# Substitutions in a nanobody directed at ferredoxin-thioredoxin reductase

Target, the catalytic chain of green-plant ferredoxin-thioredoxin reductase: MRKFSEQYARKSGTYFCVDKGVTSVVIKGLADHKDSLGAPLCPCRHYDDKSAEAGQGFWNCPCVPMRERKECHCMLFLTPENDFAGRDQTITLDEIRETTANM

Starting nanobody (VHH): QLQLQESGPGLVKPSETLSLTCTVSGGILFGPFIYLGWIRQPPGKGLEWIGHIDHEGTTEYNPSLENRVTISVDTSKNQFSLKLSSVTAADTAVYYCARTLKLPPLDYDFTYRGQGTLVTVSS

A model of the two together, with the target as the first chain:
Amino acid sequence: MRKFSEQYARKSGTYFCVDKGVTSVVIKGLADHKDSLGAPLCPCRHYDDKSAEAGQGFWNCPCVPMRERKECHCMLFLTPENDFAGRDQTITLDEIRETTANM
Amino acid sequence: QLQLQESGPGLVKPSETLSLTCTVSGGILFGPFIYLGWIRQPPGKGLEWIGHIDHEGTTEYNPSLENRVTISVDTSKNQFSLKLSSVTAADTAVYYCARTLKLPPLDYDFTYRGQGTLVTVSS
Repeated sequence: MRKFSEQYARKSGTYFCVDKGVTSVVIKGLADHKDSLGAPLCPCRHYDDKSAEAGQGFWNCPCVPMRERKECHCMLFLTPENDFAGRDQTITLDEIRETTANM
Repeated sequence: QLQLQESGPGLVKPSETLSLTCTVSGGILFGPFIYLGWIRQPPGKGLEWIGHIDHEGTTEYNPSLENRVTISVDTSKNQFSLKLSSVTAADTAVYYCARTLKLPPLDYDFTYRGQGTLVTVSS
């Protein structure tokens, strides 16, 4: 999910959060959902039935709100005008490991 | 890089209020899956969770402390605070502030804590 997120940030003209801990946790959540559900269901929402939502695809990353309105509820893909948007469209495996190490 | 720094008096008299502030830098304080909290470790004992506050201002406290604890946030200063009233020698501990990222559909969370500050309750 890391490389997908970098590619989509470039494609959509969006940036990762100033807080790379947020970016790291969301990417990990997407990867976990891809492994468990077979689809990258958004990790930032409550679902009554995750398998059903993953089957529908509305909230599979990049979700319909993100594709249509650049609305990312995870703060993963932020428009340049967003107060929380950083300057990066990249995140390394080492950065993910470092920012999640204090668990 | 995210940093959390505890500040406040290192010595508090019995029956008074312990007051600590955590300053957050290199990260965001406020968001839908962000929780701000406090943990302590009495000398020679394990870590004890004190409580946390979410982005809507909703607090949750350790039942053993809840009558004496207040956690609050100042978003304009990128800070959050702990007040623990009516302290005794049993409240002597290293106090840590912490930020937890908790994604709703996942069974785990990510907690980053500060370096800690010793608060001694003594006459």

Numbering is sequential along each chain and follows no antibody scheme. The target site combines a helical face, running from Gly21 to His33, with loops that supply Asp19, the Pro43 to Tyr47 segment, Met75 and Phe84. Another helix, around Thr100, borders the site.

All structures and changes in binding described here are computed, not measured. Each trial modifies the incumbent, the best design so far, and substitutions always refer to the binder.

## The CDR loops and the target's Cys44 region

Trial 1 combines Gly27Ala, Pro104Leu and Thr111Asn. In CDR3, Pro104 rests against target Cys44 and Arg45, whereas Gly27 only grazes target Asp19, and Thr111 target Asn102 and Met103. The predicted effect is negative, and no reliable pose emerges. Losing the rigid, well-packed proline is a plausible cause, although it is not isolated.

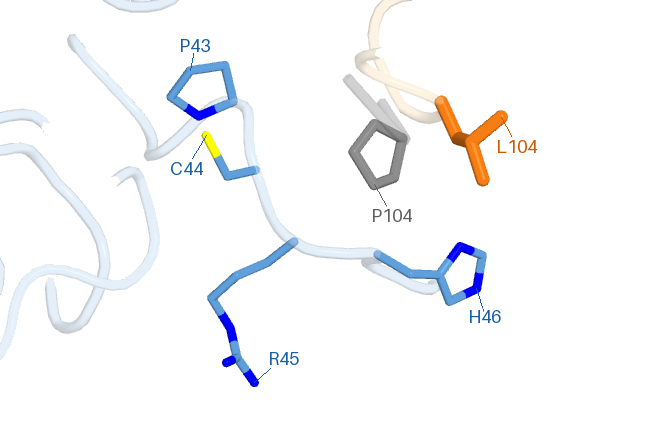
Pro104Leu beside target Cys44 and Arg45, with the old side chain gray, the new one orange and target residues blue. Only one of the repeated predictions is pictured each time, with dashes for its possible hydrogen bonds; the discussion ignores those that don't recur across predictions.

Trial 2 introduces Gly27Arg, Ile28Tyr and Pro105Ile. Next to Gly27 in CDR1, Ile28 sits among target Cys17, Asp19, Val22, Met75 and Phe84, while Pro105 meets target His33, Pro43, Arg45 and Tyr47. The variant is a poorer predicted binder and cannot be placed with confidence. The larger CDR1 side chains may crowd the site.

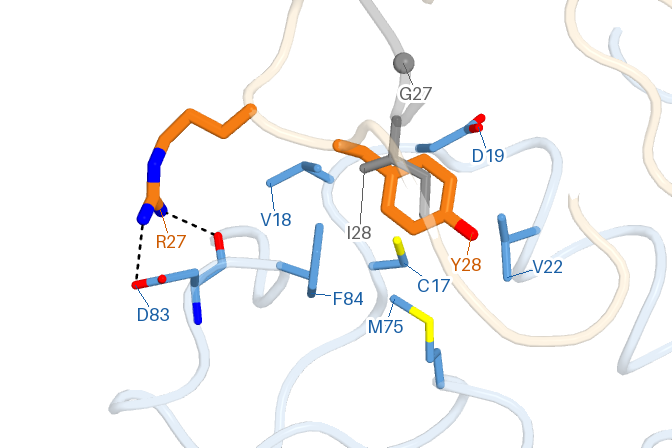
Ile28Tyr and Gly27Arg near target Asp19, Val22 and Phe84.

Trial 3 makes Phe33Gly, Tyr108Asn and, at the periphery, Thr111Ile. Phe33 contacts target Val22, Cys44 and Cys74, and Tyr108 lies against target Lys28 while hydrogen-bonding to Asp32. Predicted affinity is lower, with no dependable pose. Removing two rings at once probably costs nonpolar packing.

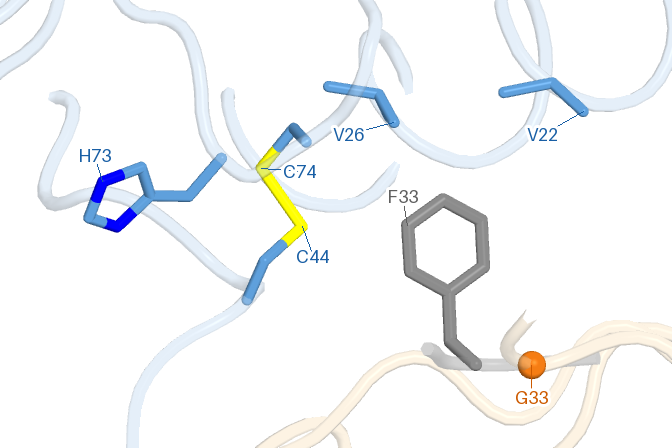
Phe33Gly facing target Val22, Cys44 and Cys74.

Trial 4 tests Phe30Ile, Phe33Ile and Pro104Gly. Phe30 brushes target Phe84, and the other two residues both touch target Cys44. The set is predicted to impair binding and leaves the pose uncertain. Glycine may loosen CDR3, but the three effects cannot be separated.

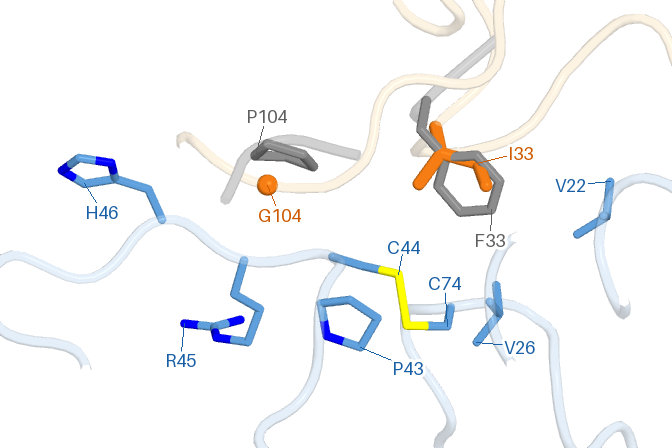
Phe33Ile and Pro104Gly around target Val22, Cys44 and Arg45.

Trial 5 brings Pro105Gln, Leu106Gln and Asp109His. Pro105 lies between target His33 and the Pro43 loop, Leu106 covers target Gly29, and Asp109 has no steady partner. Predicted affinity is much higher, and this variant becomes the incumbent.

Gln105 hydrogen-bonds to target His46 and the Tyr47 backbone, keeping the position's backbone bond to target Lys50. Gln106 hydrogen-bonds to target His33, while His109 scarcely reaches target Met103. Binder Phe33 and Leu101 also gain contacts on the helical face. Glutamine amides, which both donate and accept hydrogen bonds, appear to suit this polar patch, though no single substitution can be credited.

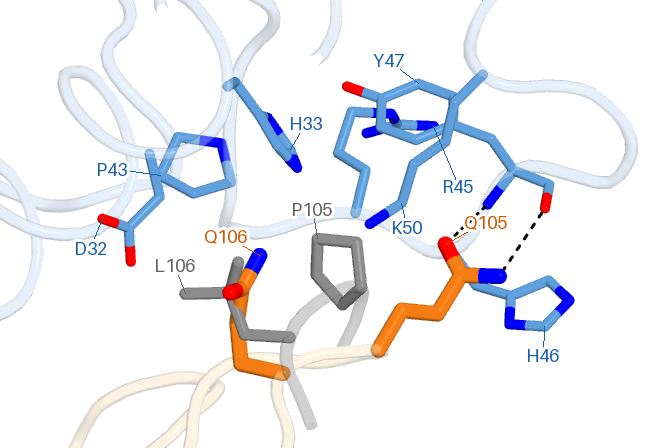
Pro105Gln and Leu106Gln among target His33, His46, Tyr47 and Lys50.

## The margins at target Phe84 and Thr100

Trial 6 makes Phe30Gly alone, removing a CDR1 ring that only skims target Met75 and Phe84. The result is a better predicted binder and is carried forward. Gly30 retains a faint contact with target Phe84, so the contacts do not explain the gain. Reduced bulk or a freer backbone may help the loop settle.

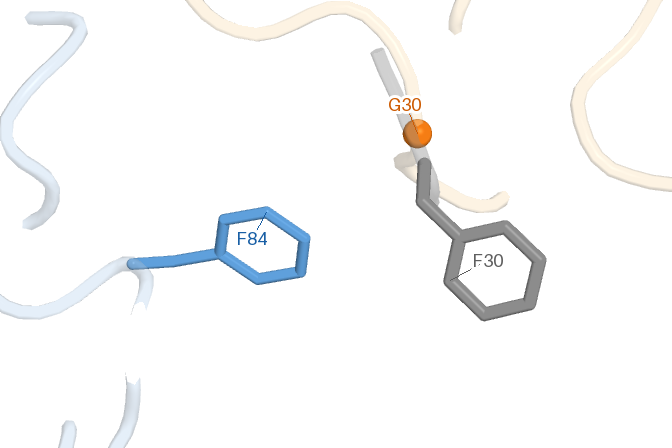
Phe30Gly next to target Phe84.

Trial 7 applies Phe110Leu to a CDR3 residue lodged against target Val25, Lys28, Thr100 and Met103. Predicted affinity is essentially unchanged, and the incumbent stays. Leucine keeps target Val25 and Met103 and adds Thr99, suggesting that a smaller hydrophobic group can serve here.

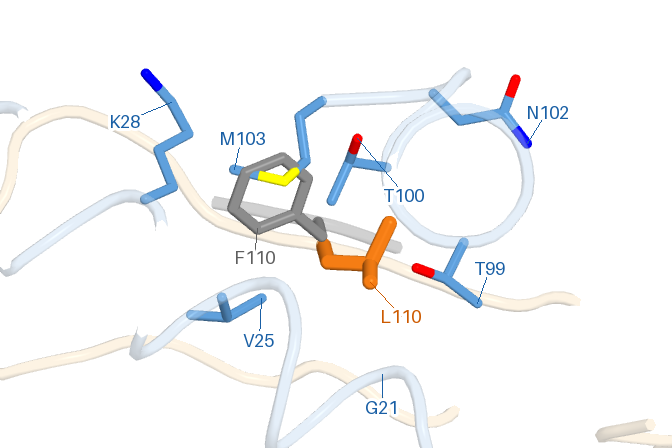
Phe110Leu amid target Val25, Lys28, Thr99 and Met103.

## The helical face and its flanking loops

Trial 8 combines Ile28Ala, Arg99Tyr and Leu101Asn. Ile28 occupies the patch by target Met75, Arg99 forms a salt bridge with target Asp19, and Leu101 covers target Gly21, Val22 and Val25. The predicted effect is strongly negative, with no credible pose. Losing the charge pair together with hydrophobic packing is the likely reason.

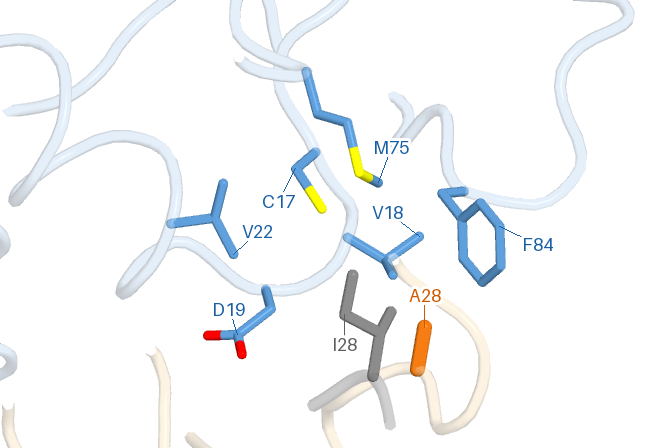
Ile28Ala surrounded by target Cys17, Asp19, Val22, Met75 and Phe84.

Trial 9 introduces Leu101Phe, Gln105Ser and Gln106Leu. Leu101 lies on the helical face, and the glutamines bond to target His46 and His33, respectively. Predicted affinity is lower. Phe101 reaches target Val26 and Ser105 bonds to target Pro43 backbone to backbone, but both histidine bonds disappear. The pose also shifts, separating binder Ile28 from target Cys17 and Asp19. Either loss could contribute.

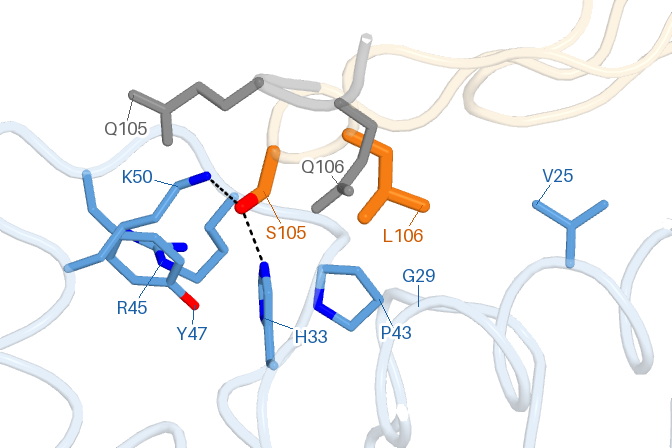
Gln105Ser and Gln106Leu near target Gly29, His33, Pro43 and Tyr47.

Trial 10 isolates Leu101Phe, at the contact with target Gly21, Val22 and Val25. Alone, it gives a far poorer predicted binder whose placement is unresolved. Because the preceding variant carries the same ring at less cost, the fit probably depends on neighbouring CDR3 residues.

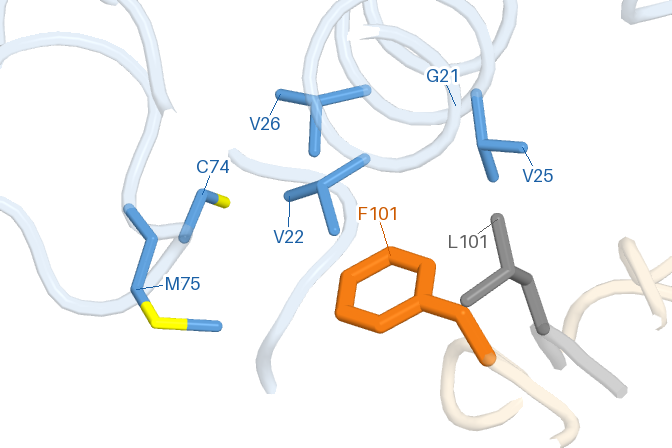
Leu101Phe against target Gly21, Val22, Val25 and Val26.

Trial 11 alters CDR1 with Ile28Tyr, Gly30Asp and Phe33Trp. Ile28 and, faintly, Gly30 touch target Phe84, while Phe33 spans target Val22, Val25, Val26, Cys44 and Cys74. These substitutions are predicted to impair binding severely, and no trustworthy pose results. Oversized rings, or a new negative charge near target Asp19, may be responsible.

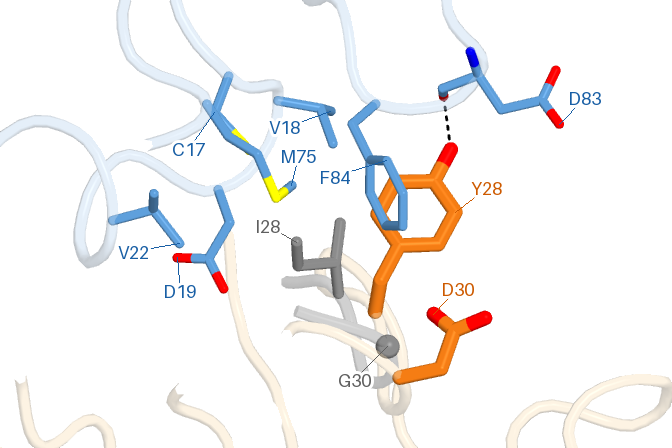
Ile28Tyr and Gly30Asp by target Asp19, Met75, Asp83 and Phe84.

Trial 12 tests Phe33Leu, Pro104Gly and Gln105Gly. Phe33 and Pro104 both meet target Cys44, and Gln105 engages target His46, Tyr47 and Lys50. Predicted affinity is far lower, without a well-defined complex. Consecutive glycines plausibly make CDR3 too flexible while removing its side-chain contacts with this loop.

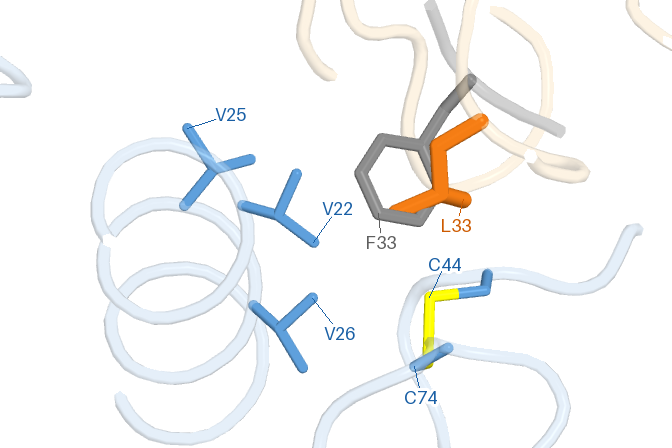
Phe33Leu opposite target Val22, Val25, Val26 and Cys44.

Trial 13 makes Thr58Ile in CDR2, with Gln105Ser and His109Leu. Thr58 has no stable target contact, Gln105 bonds to target His46, and His109 grazes target Met103. The predicted effect is about neutral, so the incumbent remains. Ser105 hydrogen-bonds to target His33 and the Pro43 backbone, which may compensate for the lost glutamine bonds. Neither new hydrophobic residue engages the target steadily.

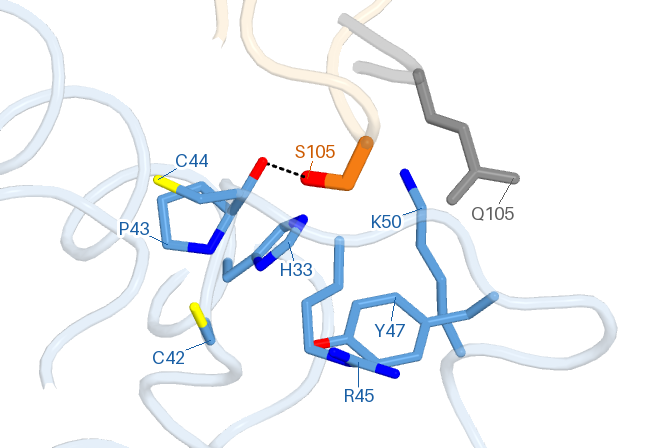
Gln105Ser with target His33, Pro43, Tyr47 and Lys50.

Trial 14 joins Leu101Phe and Gln105Ser with His109Asp, replacing residues that touch the target's helical face, His46 loop and, marginally, Met103. Predicted binding is comparable to that of the incumbent, which is retained. Phe101 keeps the leucine's partners, and Ser105 again bonds to target His33 and Pro43, although binder Ile28 loses target Cys17 and Met75. Both variants that better tolerate Phe101 carry Ser105, hinting that serine helps the loop accommodate the ring.

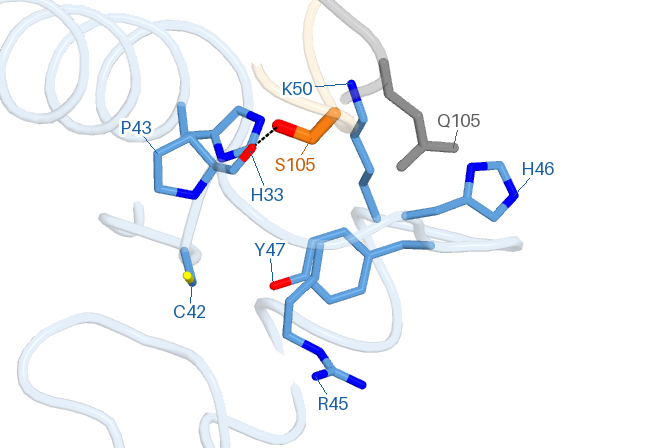
Gln105Ser alongside target His33, Pro43, His46 and Tyr47.

Trial 15 introduces Phe33Ile, Phe110Tyr and Thr111Asp. Phe33 bridges the target's helical valines and Cys44 and Cys74, Phe110 meets target Val25, Lys28, Thr100 and Met103, and Thr111 brushes target Asn102. The combination is predicted to improve binding and becomes the incumbent.

Ile33 keeps target Val22 and Val25, and binder Ile34 takes over Ile28's contact with that Val22. Tyr110 retains all the earlier partners except target Met103, and Asp111 has no persistent contact. Repacking over the valines or a more polar rim may help, but the contacts give no clear explanation.

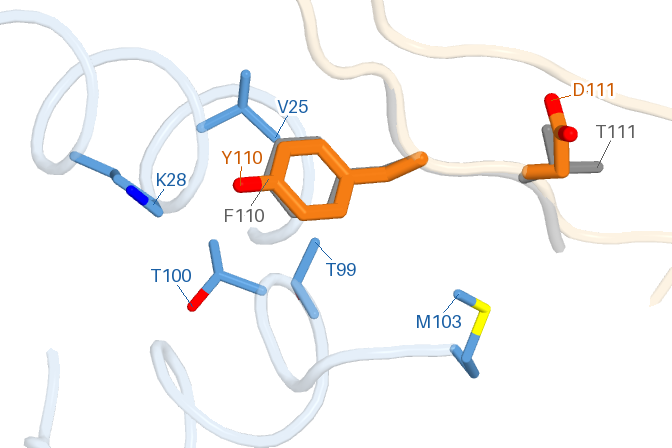
Phe110Tyr and Thr111Asp near target Val25, Lys28 and Thr100.

Trial 16 combines Gly27Tyr, Arg99Leu and Leu103Val. Gly27 lightly touches target Asp19, Arg99 pairs with that same acid, and Leu103 leans on target Val25 and Pro43. The variant is a much poorer predicted binder, lacking a reliable pose. As in trial 8, loss of the salt bridge is a reasonable but unisolated explanation.

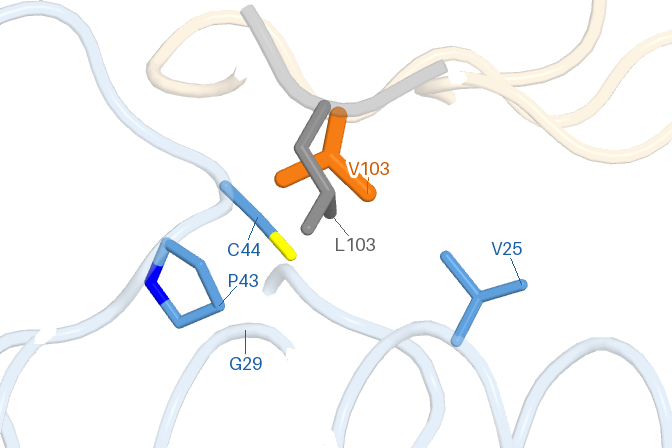
Leu103Val near target Val25, Gly29, Pro43 and Cys44.

## The whole interface

The best design overall is that of trial 15: QLQLQESGPGLVKPSETLSLTCTVSGGILGGPIIYLGWIRQPPGKGLEWIGHIDHEGTTEYNPSLENRVTISVDTSKNQFSLKLSSVTAADTAVYYCARTLKLPQQDYHYDYRGQGTLVTVSS

It carries Phe30Gly, Phe33Ile, Pro105Gln, Leu106Gln, Asp109His, Phe110Tyr and Thr111Asp. Its predicted affinity is much higher than that of the starting nanobody, and its interface is modelled with moderate confidence.

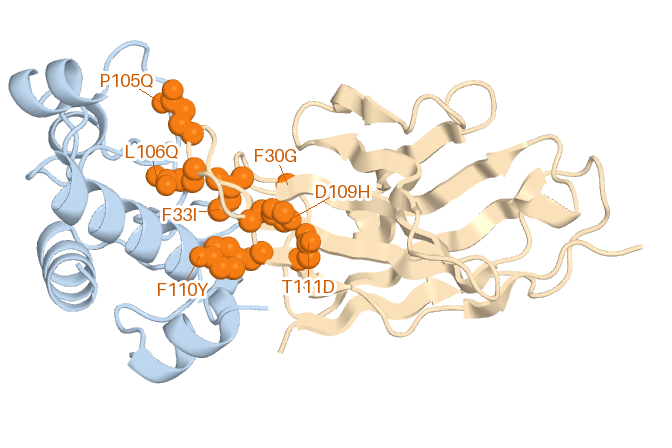
The final complex, with the target pale blue, the binder pale orange and side chains that differ from the start as orange spheres.

The predictions favor a binder with medium-sized aliphatic side chains at the core: Ile33, Ile34, Leu101 and Leu103 over target Val22 and Val25, and Ile28 against target Met75 and Phe84. Around these, they favor Arg99 opposite target Asp19, Pro104 against target Cys44 and Arg45, and hydrogen-bonding side chains facing target His33, His46 and Asp32. Those are glutamine or serine at binder position 105, glutamine at 106 and tyrosine at 108. Binder position 30 does better as glycine than as phenylalanine, and 110 accepts leucine or an aromatic ring.

The predictions disfavor Phe101 in an otherwise unchanged CDR3. On the weaker evidence of combined substitutions, they also argue against removing Arg99, replacing Ile28 or Pro104, enlarging Gly27, and placing glycines in the CDR3 segment that meets the target's Pro43 to Tyr47 loop.